Side-chain swaps in a nanobody directed at a DUF6908 domain

The target was a DUF6908 domain-containing protein from Chloroflexota, with the sequence: MTKLFQETIEHLLKSCHLLDAFQAREDFHVRFDMPPYQPLVIERHGELISVAHYFEQNGDLIADPDVELHYPSWTPTAITQAYFGYRSKFIERDGKILVDTRFHREVSSFLALWARNIKAQGWAEKGQVRDDGRG

The starting nanobody, numbered sequentially along its chain, was: QVQLQESGGGLVQPGGSLRLSCAASGFTDDNYNMSWVRQAPGEGREWVSSIDWDGEYKYYADSVKGRFTIARDNVKNTLYLLMDSLKSDDTAVYYCARFQMGFPDLTSWGQGTQVTVSS

The predicted pose of the binder on its target:
């Protein structure tokens, strides 16, 4: 269901020779710059993948969008968007953890659209890997 | 500069239909995505549907899938939302938006058009 997004991100990482490192390391971080677009950041923390654009607004660093996915399944688990806020696959209600039954389908649709944006914008061809010292 | 103006809202009975339009002007790049977003009184914003720049890919929230159809006419620079089988839960102000991921000018919004579904 998120196959297009996974393929798009892996293709981007492969284009700069970082796919093997992403797959082998439990802690991974890369930043791509391609003005006028805001930076695209890909991270891995154990079994968590994070993919995000970051920009400054009134001095604050804002992620929009920021998707969290499980590695290696690439199943989305959370998303943050500036105008919609944070949304998790899991909902806490009355002390219980429930699964949001709409989350996967709706977020998967958004990720397909985002993947098409990443490809059309040319990140794999024109994006520049930048050493920012840390994420 | 991007300008978006929604129209076509109104009062309709449950089960009825409406067609919303969004006229877009002030940009020539066909690479932008378009969306419908709605906001009911006292509620947060809710994504309704999106369509990519050439209209080939259309995406719907589960709450409207099968009832709403998004379309765009790139010659007229107009976005549409065809709403069928309307329910009281569809009552909201509907906004169109233009966006592209990671662009500094992230989202342009219209003024909104009111849709009211009541018996």
């Amino acid at each position: 269901m998120t196959k297009l997004f996974q393929e798009t991100i892996e293709h981007l990482l492969k284009s700069c020779h970082l796919l093997d490192a992403f797959q082998a390391r439990e802690d991974f971080h890369v930043r791509f710059d391609m003005p006028p677009y805001q930076p695209l950041v890909i991270e891995r923390h154990g079994e968590l993948i994070s993919v995000a654009h970051y920009f400054e607004q009134n001095g604050d660093l804002i992620a929009d969008p920021d998707v969290e996915l499980h590695y290696p399944s690439w199943t989305p688990t959370a998303i943050t968007q500036a105008y919609f806020g944070y949304r998790s696959k899991f909902i806490e209600r009355d002390g219980k953890i429930l699964v949001d039954t709409r989350f996967h389908r709706e977020v998967s649709s958004f990720l397909a659209l985002w993947a098409r944006n990443i490809k059309a914008q040319g990140w794999a061809e024109k994006g520049q890997v930048r050493d920012d010292g840390r994420g | 500069q991007v300008q978006l103006q929604e129209s076509g809202g109104g009062l309709v009975q449950p089960g009825g239909s409406l067609r919303l339009s969004c006229a877009a002007s002030g940009f020539t790049d066909d690479n932008y995505n378009m969306s419908w977003v709605r906001q009911a009184p006292g509620e947060g914003r809710e994504w309704v549907s999106s369509i990519d720049w050439d209209g080939e890919y259309k995406y719907y929230a589960d709450s409207v899938k099968g009832r709403f159809t998004i379309a765009r006419d790139n010659v007229k620079n107009t976005l549409y939302l065809l709403m069928d089988s309307l329910k009281s839960d569809d009552t909201a102000v509907y906004y169109c938006a233009r966006f592209q991921m990671g662009f500094p000018d992230l989202t342009s919004w219209g003024q909104g058009t009111q849709v009211t579904v009541s018996s």

All structures and binding effects described here were predicted by computation, and none was measured.

The first trial was G102F, in CDR3, and given this swap the model expected diminished binding. Gly102 of the binder had formed a backbone-to-backbone hydrogen bond with Gln38 in a target loop, whereas the variant could not be placed reliably on the target. Glycine takes little room and permits unusual backbone angles, so an aromatic replacement may have crowded or reshaped this part of CDR3. Glycine was retained.

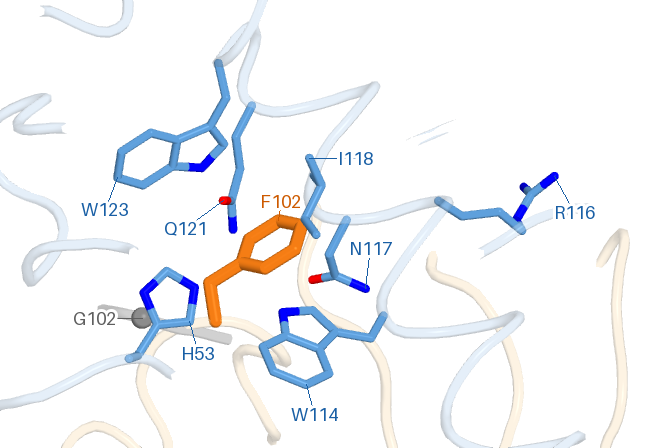
G102F laid onto the earlier design's pose, with the old residue in gray, the new side chain in orange and target residues, including His53, Trp114 and Gln121, in blue. Dashes in these pictures mark polar contacts in a single prediction; the text counts only contacts that most of the models share.

The M101Q variant, set against the working design, was predicted to be a weaker binder. Met101 in CDR3 had rested against Phe110, Leu113, Trp114 and Asn117 of a target helix, with its backbone hydrogen-bonded to the target's Gln121. Glutamine gave no dependable complex and was set aside. A long side chain ending in a polar amide was perhaps costly to bury on this largely hydrophobic surface.

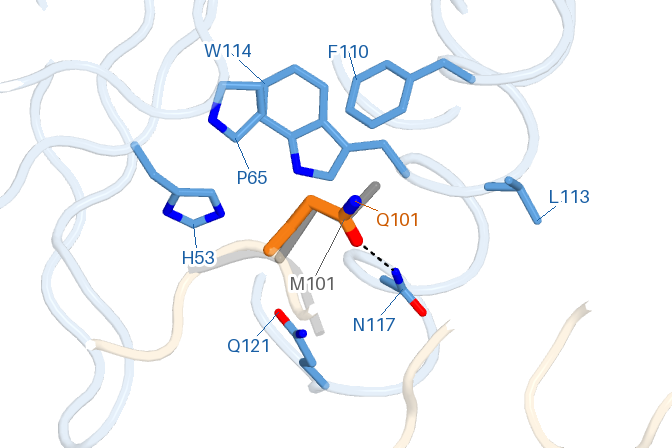
M101Q among target residues including Phe110, Leu113, Trp114 and Asn117.

T107V, also in CDR3, yielded a binder predicted to be about on par with the working design. Thr107 had only grazed the target's Tyr83, while valine, with a methyl in place of the hydroxyl, packed against it. The added contact brought no evident benefit, and threonine stayed.

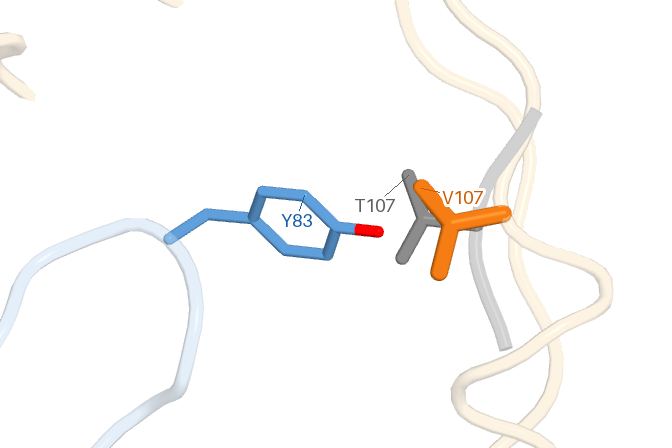
T107V beside Tyr83 of the target.

All told, the M101H variant was computed to bind the target far more weakly. Methionine's contacts with the target's Phe110, Leu113, Trp114 and Asn117 gave way to an uncertain binding mode, and the swap was dropped. Histidine resembles glutamine in combining bulk with polarity, and its rigid ring may have been harder still to accommodate.

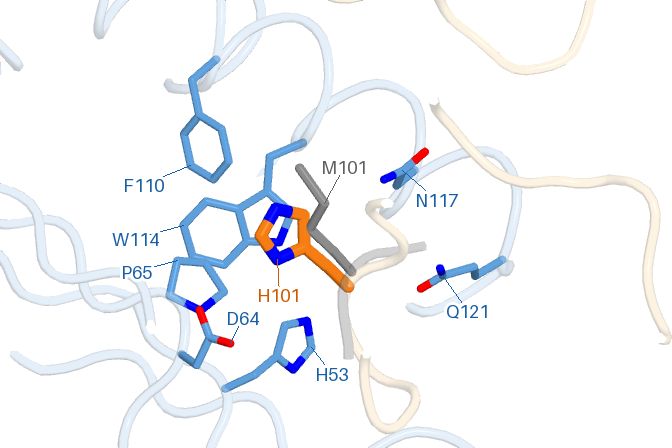
M101H with target residues including His53, Pro65, Phe110 and Trp114.

Given T107I, the model expected essentially unaltered binding. Like valine, isoleucine turned a glancing contact with the target's Tyr83 into packing, while elsewhere the binder's Tyr59 lost contact with the target's Ala112. The two swaps at binder position 107 suggested that extra hydrophobic surface there counted for little, and neither was carried forward.

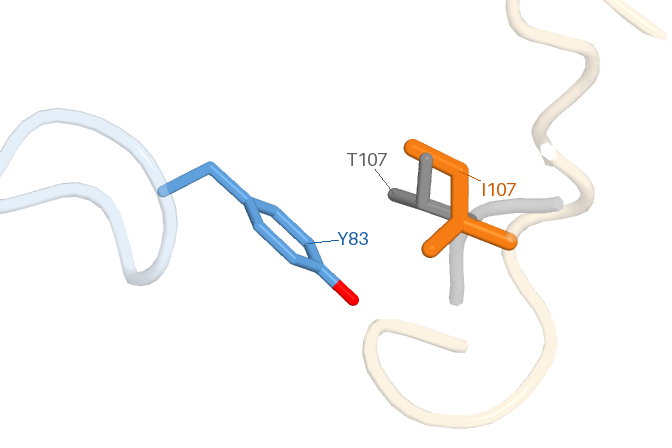
T107I beside Tyr83 of the target.

The F103M variant, compared with the working design, was modelled as a stronger binder. At this CDR3 position, methionine lay against the same target loop residues as phenylalanine had, Pro36 and Tyr37, and the contact between binder Tyr59 and target Ala112 was lost. The contacts therefore did not explain the gain, although a flexible side chain may have followed the loop's surface better than a rigid ring. F103M entered the working design.

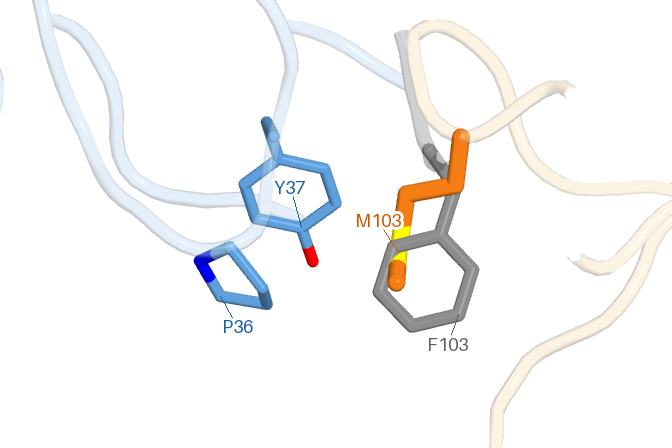
F103M next to the target's Pro36 and Tyr37.

Y57R, in CDR2, produced what was predicted to be a much poorer binder. Tyr57 had lain against the target's Arg116, and with arginine in its place no credible complex emerged. Exchanging an aromatic neighbour of Arg116 for another positive charge plausibly introduced repulsion. Tyrosine was kept.

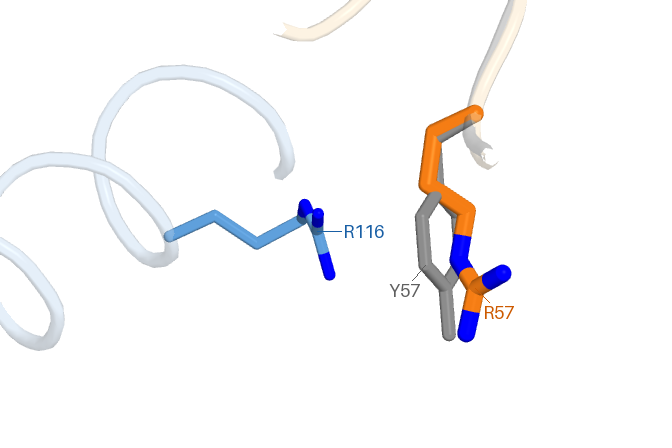
Y57R laid onto the earlier design's pose, with the target's Arg116.

Overall, the F99W variant was predicted to bind more strongly. Both the old and the new CDR3 side chain packed against the target's Leu113, and the binder's Tyr57 gained a contact with the target's Ser109. The larger indole may have covered the hydrophobic face of the helix more fully, though it acquired no new partner in this structure. F99W was carried forward with F103M.

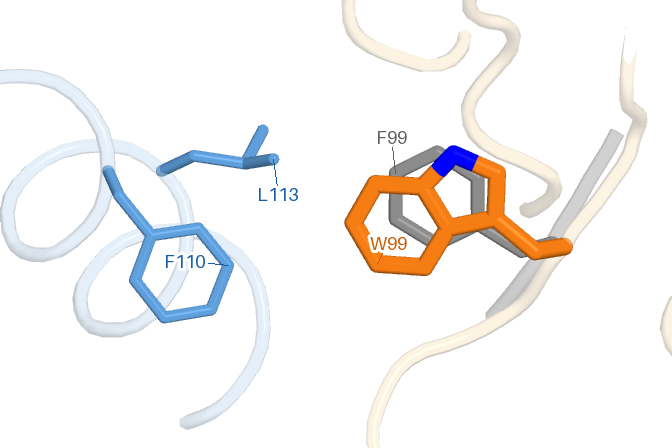
F99W with Phe110 and Leu113 of the target.

With M101S, the model expected improved binding. In the working design, Met101 had touched the target's Pro65, Phe110, Trp114 and Asn117. Serine packed only against Trp114, but its backbone hydrogen-bonded to the target's Asn117 as well as Gln121. Nearby, binder Trp99 reached target Phe110 and binder Gln100 formed a hydrogen bond to target Gln121, although binder Tyr57 lost its contacts with target Ser109 and Ala112.

Serine's small size may have let CDR3 settle against the helix in a way that glutamine and histidine could not. Those two had been tried before F103M+F99W, however, so the comparison was indirect. Ser101 joined the working design.

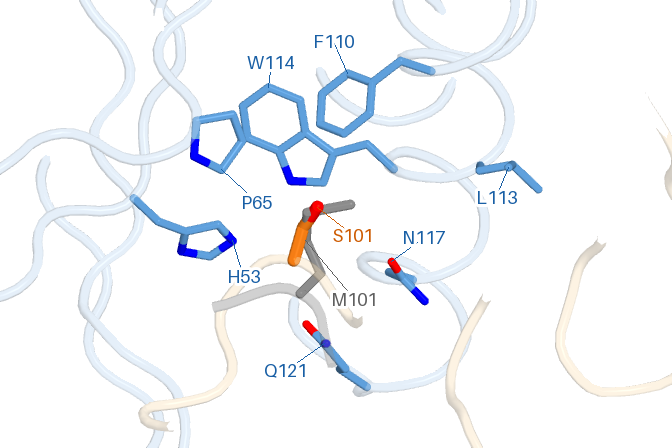
M101S among target residues including Phe110, Trp114, Asn117 and Gln121.

The N33Y variant, set against the working design, was a far weaker binder in the prediction. Asn33 in CDR1 had both touched the target's Leu113 and hydrogen-bonded to its Asn117. Tyrosine kept the packing but lost the bond, and the binder's Trp99 parted from Leu113. The small amide seemed to supply a polar contact without disturbing its neighbours, and it was retained.

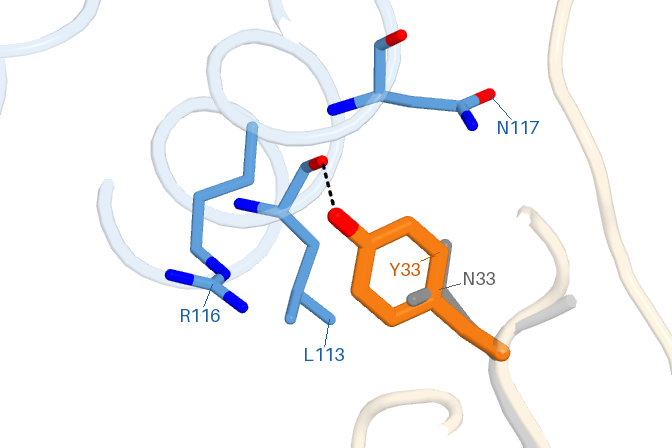
N33Y with the target's Leu113, Arg116 and Asn117.

W99L in CDR3 gave a binder expected to be much poorer than the working design. Trp99 had spanned the target's Phe110 and Leu113, whereas the leucine variant had no well-defined placement. Together with the earlier preference for tryptophan over phenylalanine, this suggested that the site called for a broad aromatic surface and that hydrophobicity alone was insufficient. Tryptophan stayed.

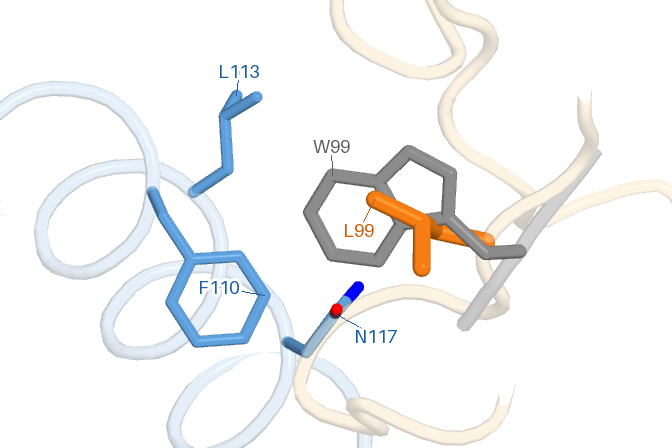
W99L laid onto the earlier design's pose, with the target's Phe110, Leu113 and Asn117.

All told, the G102Y variant was modelled as binding far more weakly. The backbone hydrogen bond from binder Gly102 to target Gln38 disappeared, and the nanobody docked differently, with the tyrosine against the target's Glu106 and Phe110. As with phenylalanine, an aromatic residue here appeared incompatible with the original arrangement, and the swap was discarded.

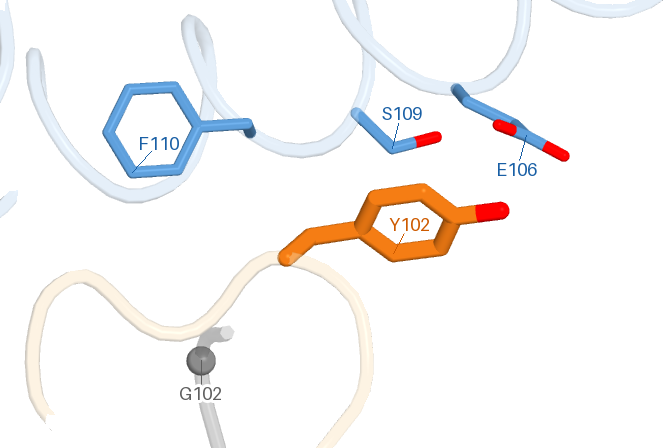
G102Y with the old binder laid onto the new pose, showing the target's Glu106, Ser109 and Phe110.

Given N33L, the model expected greatly diminished binding. Leucine, close to asparagine in size, still touched the target's Leu113 but could not make the side-chain hydrogen bond to its Asn117. CDR3 contacts also shifted: binder Trp99 left Leu113 and met the target's Pro65 and Trp114, while binder Ser101 exchanged its packing against Trp114 for a hydrogen bond to the target's His53. This pointed to a need for asparagine's chemistry as well as its size, and Asn33 remained.

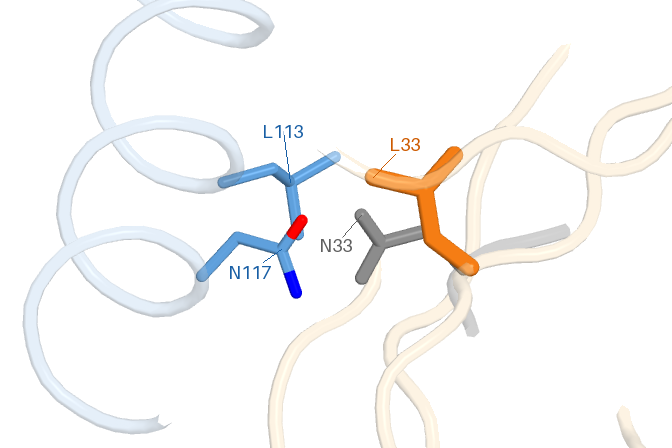
N33L beside Leu113 and Asn117 of the target.

The S101P variant, compared with the working design, was predicted to be a stronger binder. Where serine had packed only against the target's Trp114, proline also reached its Pro65 and Phe110, keeping the backbone hydrogen bond to Gln121 and giving up the one to Asn117. Binder Gln100 now lay against target Asn117, and binder Leu106 against target Phe55. Proline probably restored hydrophobic contact while remaining compact, and its ring may also have stiffened CDR3. The swap was adopted.

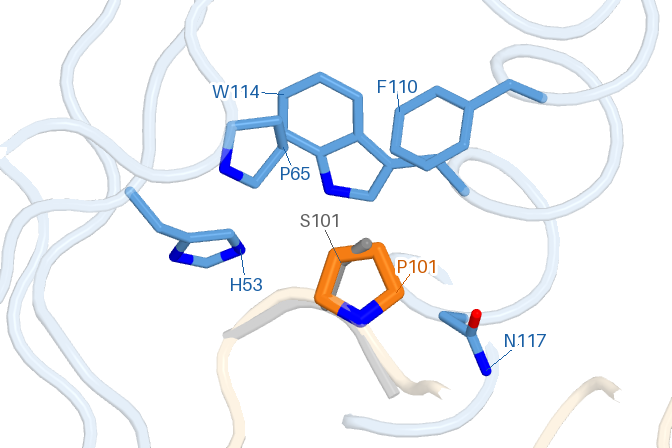
S101P among target residues including Pro65, Phe110 and Trp114.

D52Y, in CDR2, made for a much poorer binder by the model's estimate. Asp52 had formed a salt bridge with the target's Arg116, and the tyrosine variant could not be docked with any certainty. Loss of the complementary charge, added bulk or both could have been responsible. Aspartate was kept.

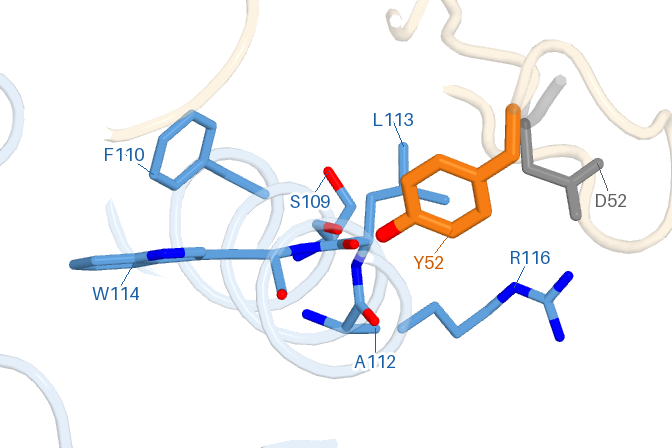
D52Y laid onto the earlier design's pose, with target residues including Ala112, Leu113 and Arg116.

On the whole, the N33D variant was computed to bind far more weakly. Asn33's contacts with the target's Leu113 and Asn117 gave way to an unreliable complex, and the swap was rejected. Aspartate has nearly the shape of asparagine, but its side chain is charged and cannot donate a hydrogen bond. The three swaps at this position thus suggested a need for a small, neutral amide.

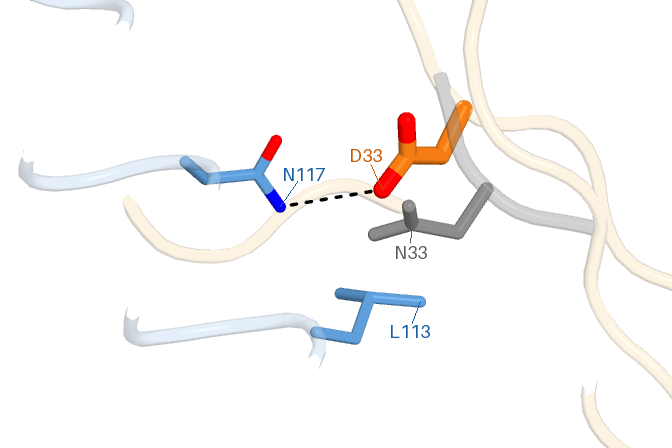
N33D beside Leu113 and Asn117 of the target.

The best design of the series carried F99W+M101P+F103M relative to the start. It was predicted to bind far better than the starting nanobody, through a confidently modelled interface, and its sequence was: QVQLQESGGGLVQPGGSLRLSCAASGFTDDNYNMSWVRQAPGEGREWVSSIDWDGEYKYYADSVKGRFTIARDNVKNTLYLLMDSLKSDDTAVYYCARWQPGMPDLTSWGQGTQVTVSS

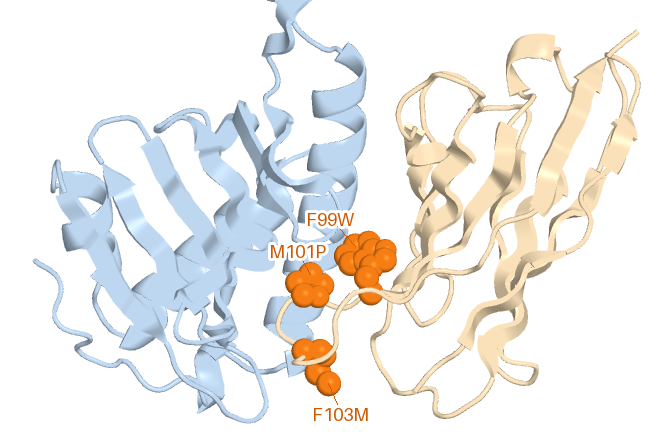
The whole final complex, with the target in pale blue, the binder in pale orange and the side chains that differ from the start as orange spheres.

Taken together, the predictions favored a binder that covered the hydrophobic face of the target helix at Phe110, Leu113 and Trp114 while pairing with the polar residues beside it. In CDR3, this meant a large aromatic side chain at position 99 and a compact one at 101, where proline ranked above serine and serine above methionine. Against the target loop from Pro36 to Gln38, the preferred binder residues were Gly102, with its backbone hydrogen bond, and a flexible, hydrophobic Met103. The target's Asn117 was best met by the neutral amide of binder Asn33, and its Arg116 by the negative charge of binder Asp52 and the ring of binder Tyr57. Framework residues Arg45, Trp47, Asp62 and Trp109 also touched the target, as did Trp53 in CDR2, but their preferences were not tested.

The predictions disfavored bulky polar side chains at binder position 101, aromatic rings at 102 and 52, a smaller aliphatic residue at 99, a positive charge at 57 and every replacement tried for Asn33. Extra hydrophobic contact between binder position 107 and the target's Tyr83 made no appreciable difference to predicted binding.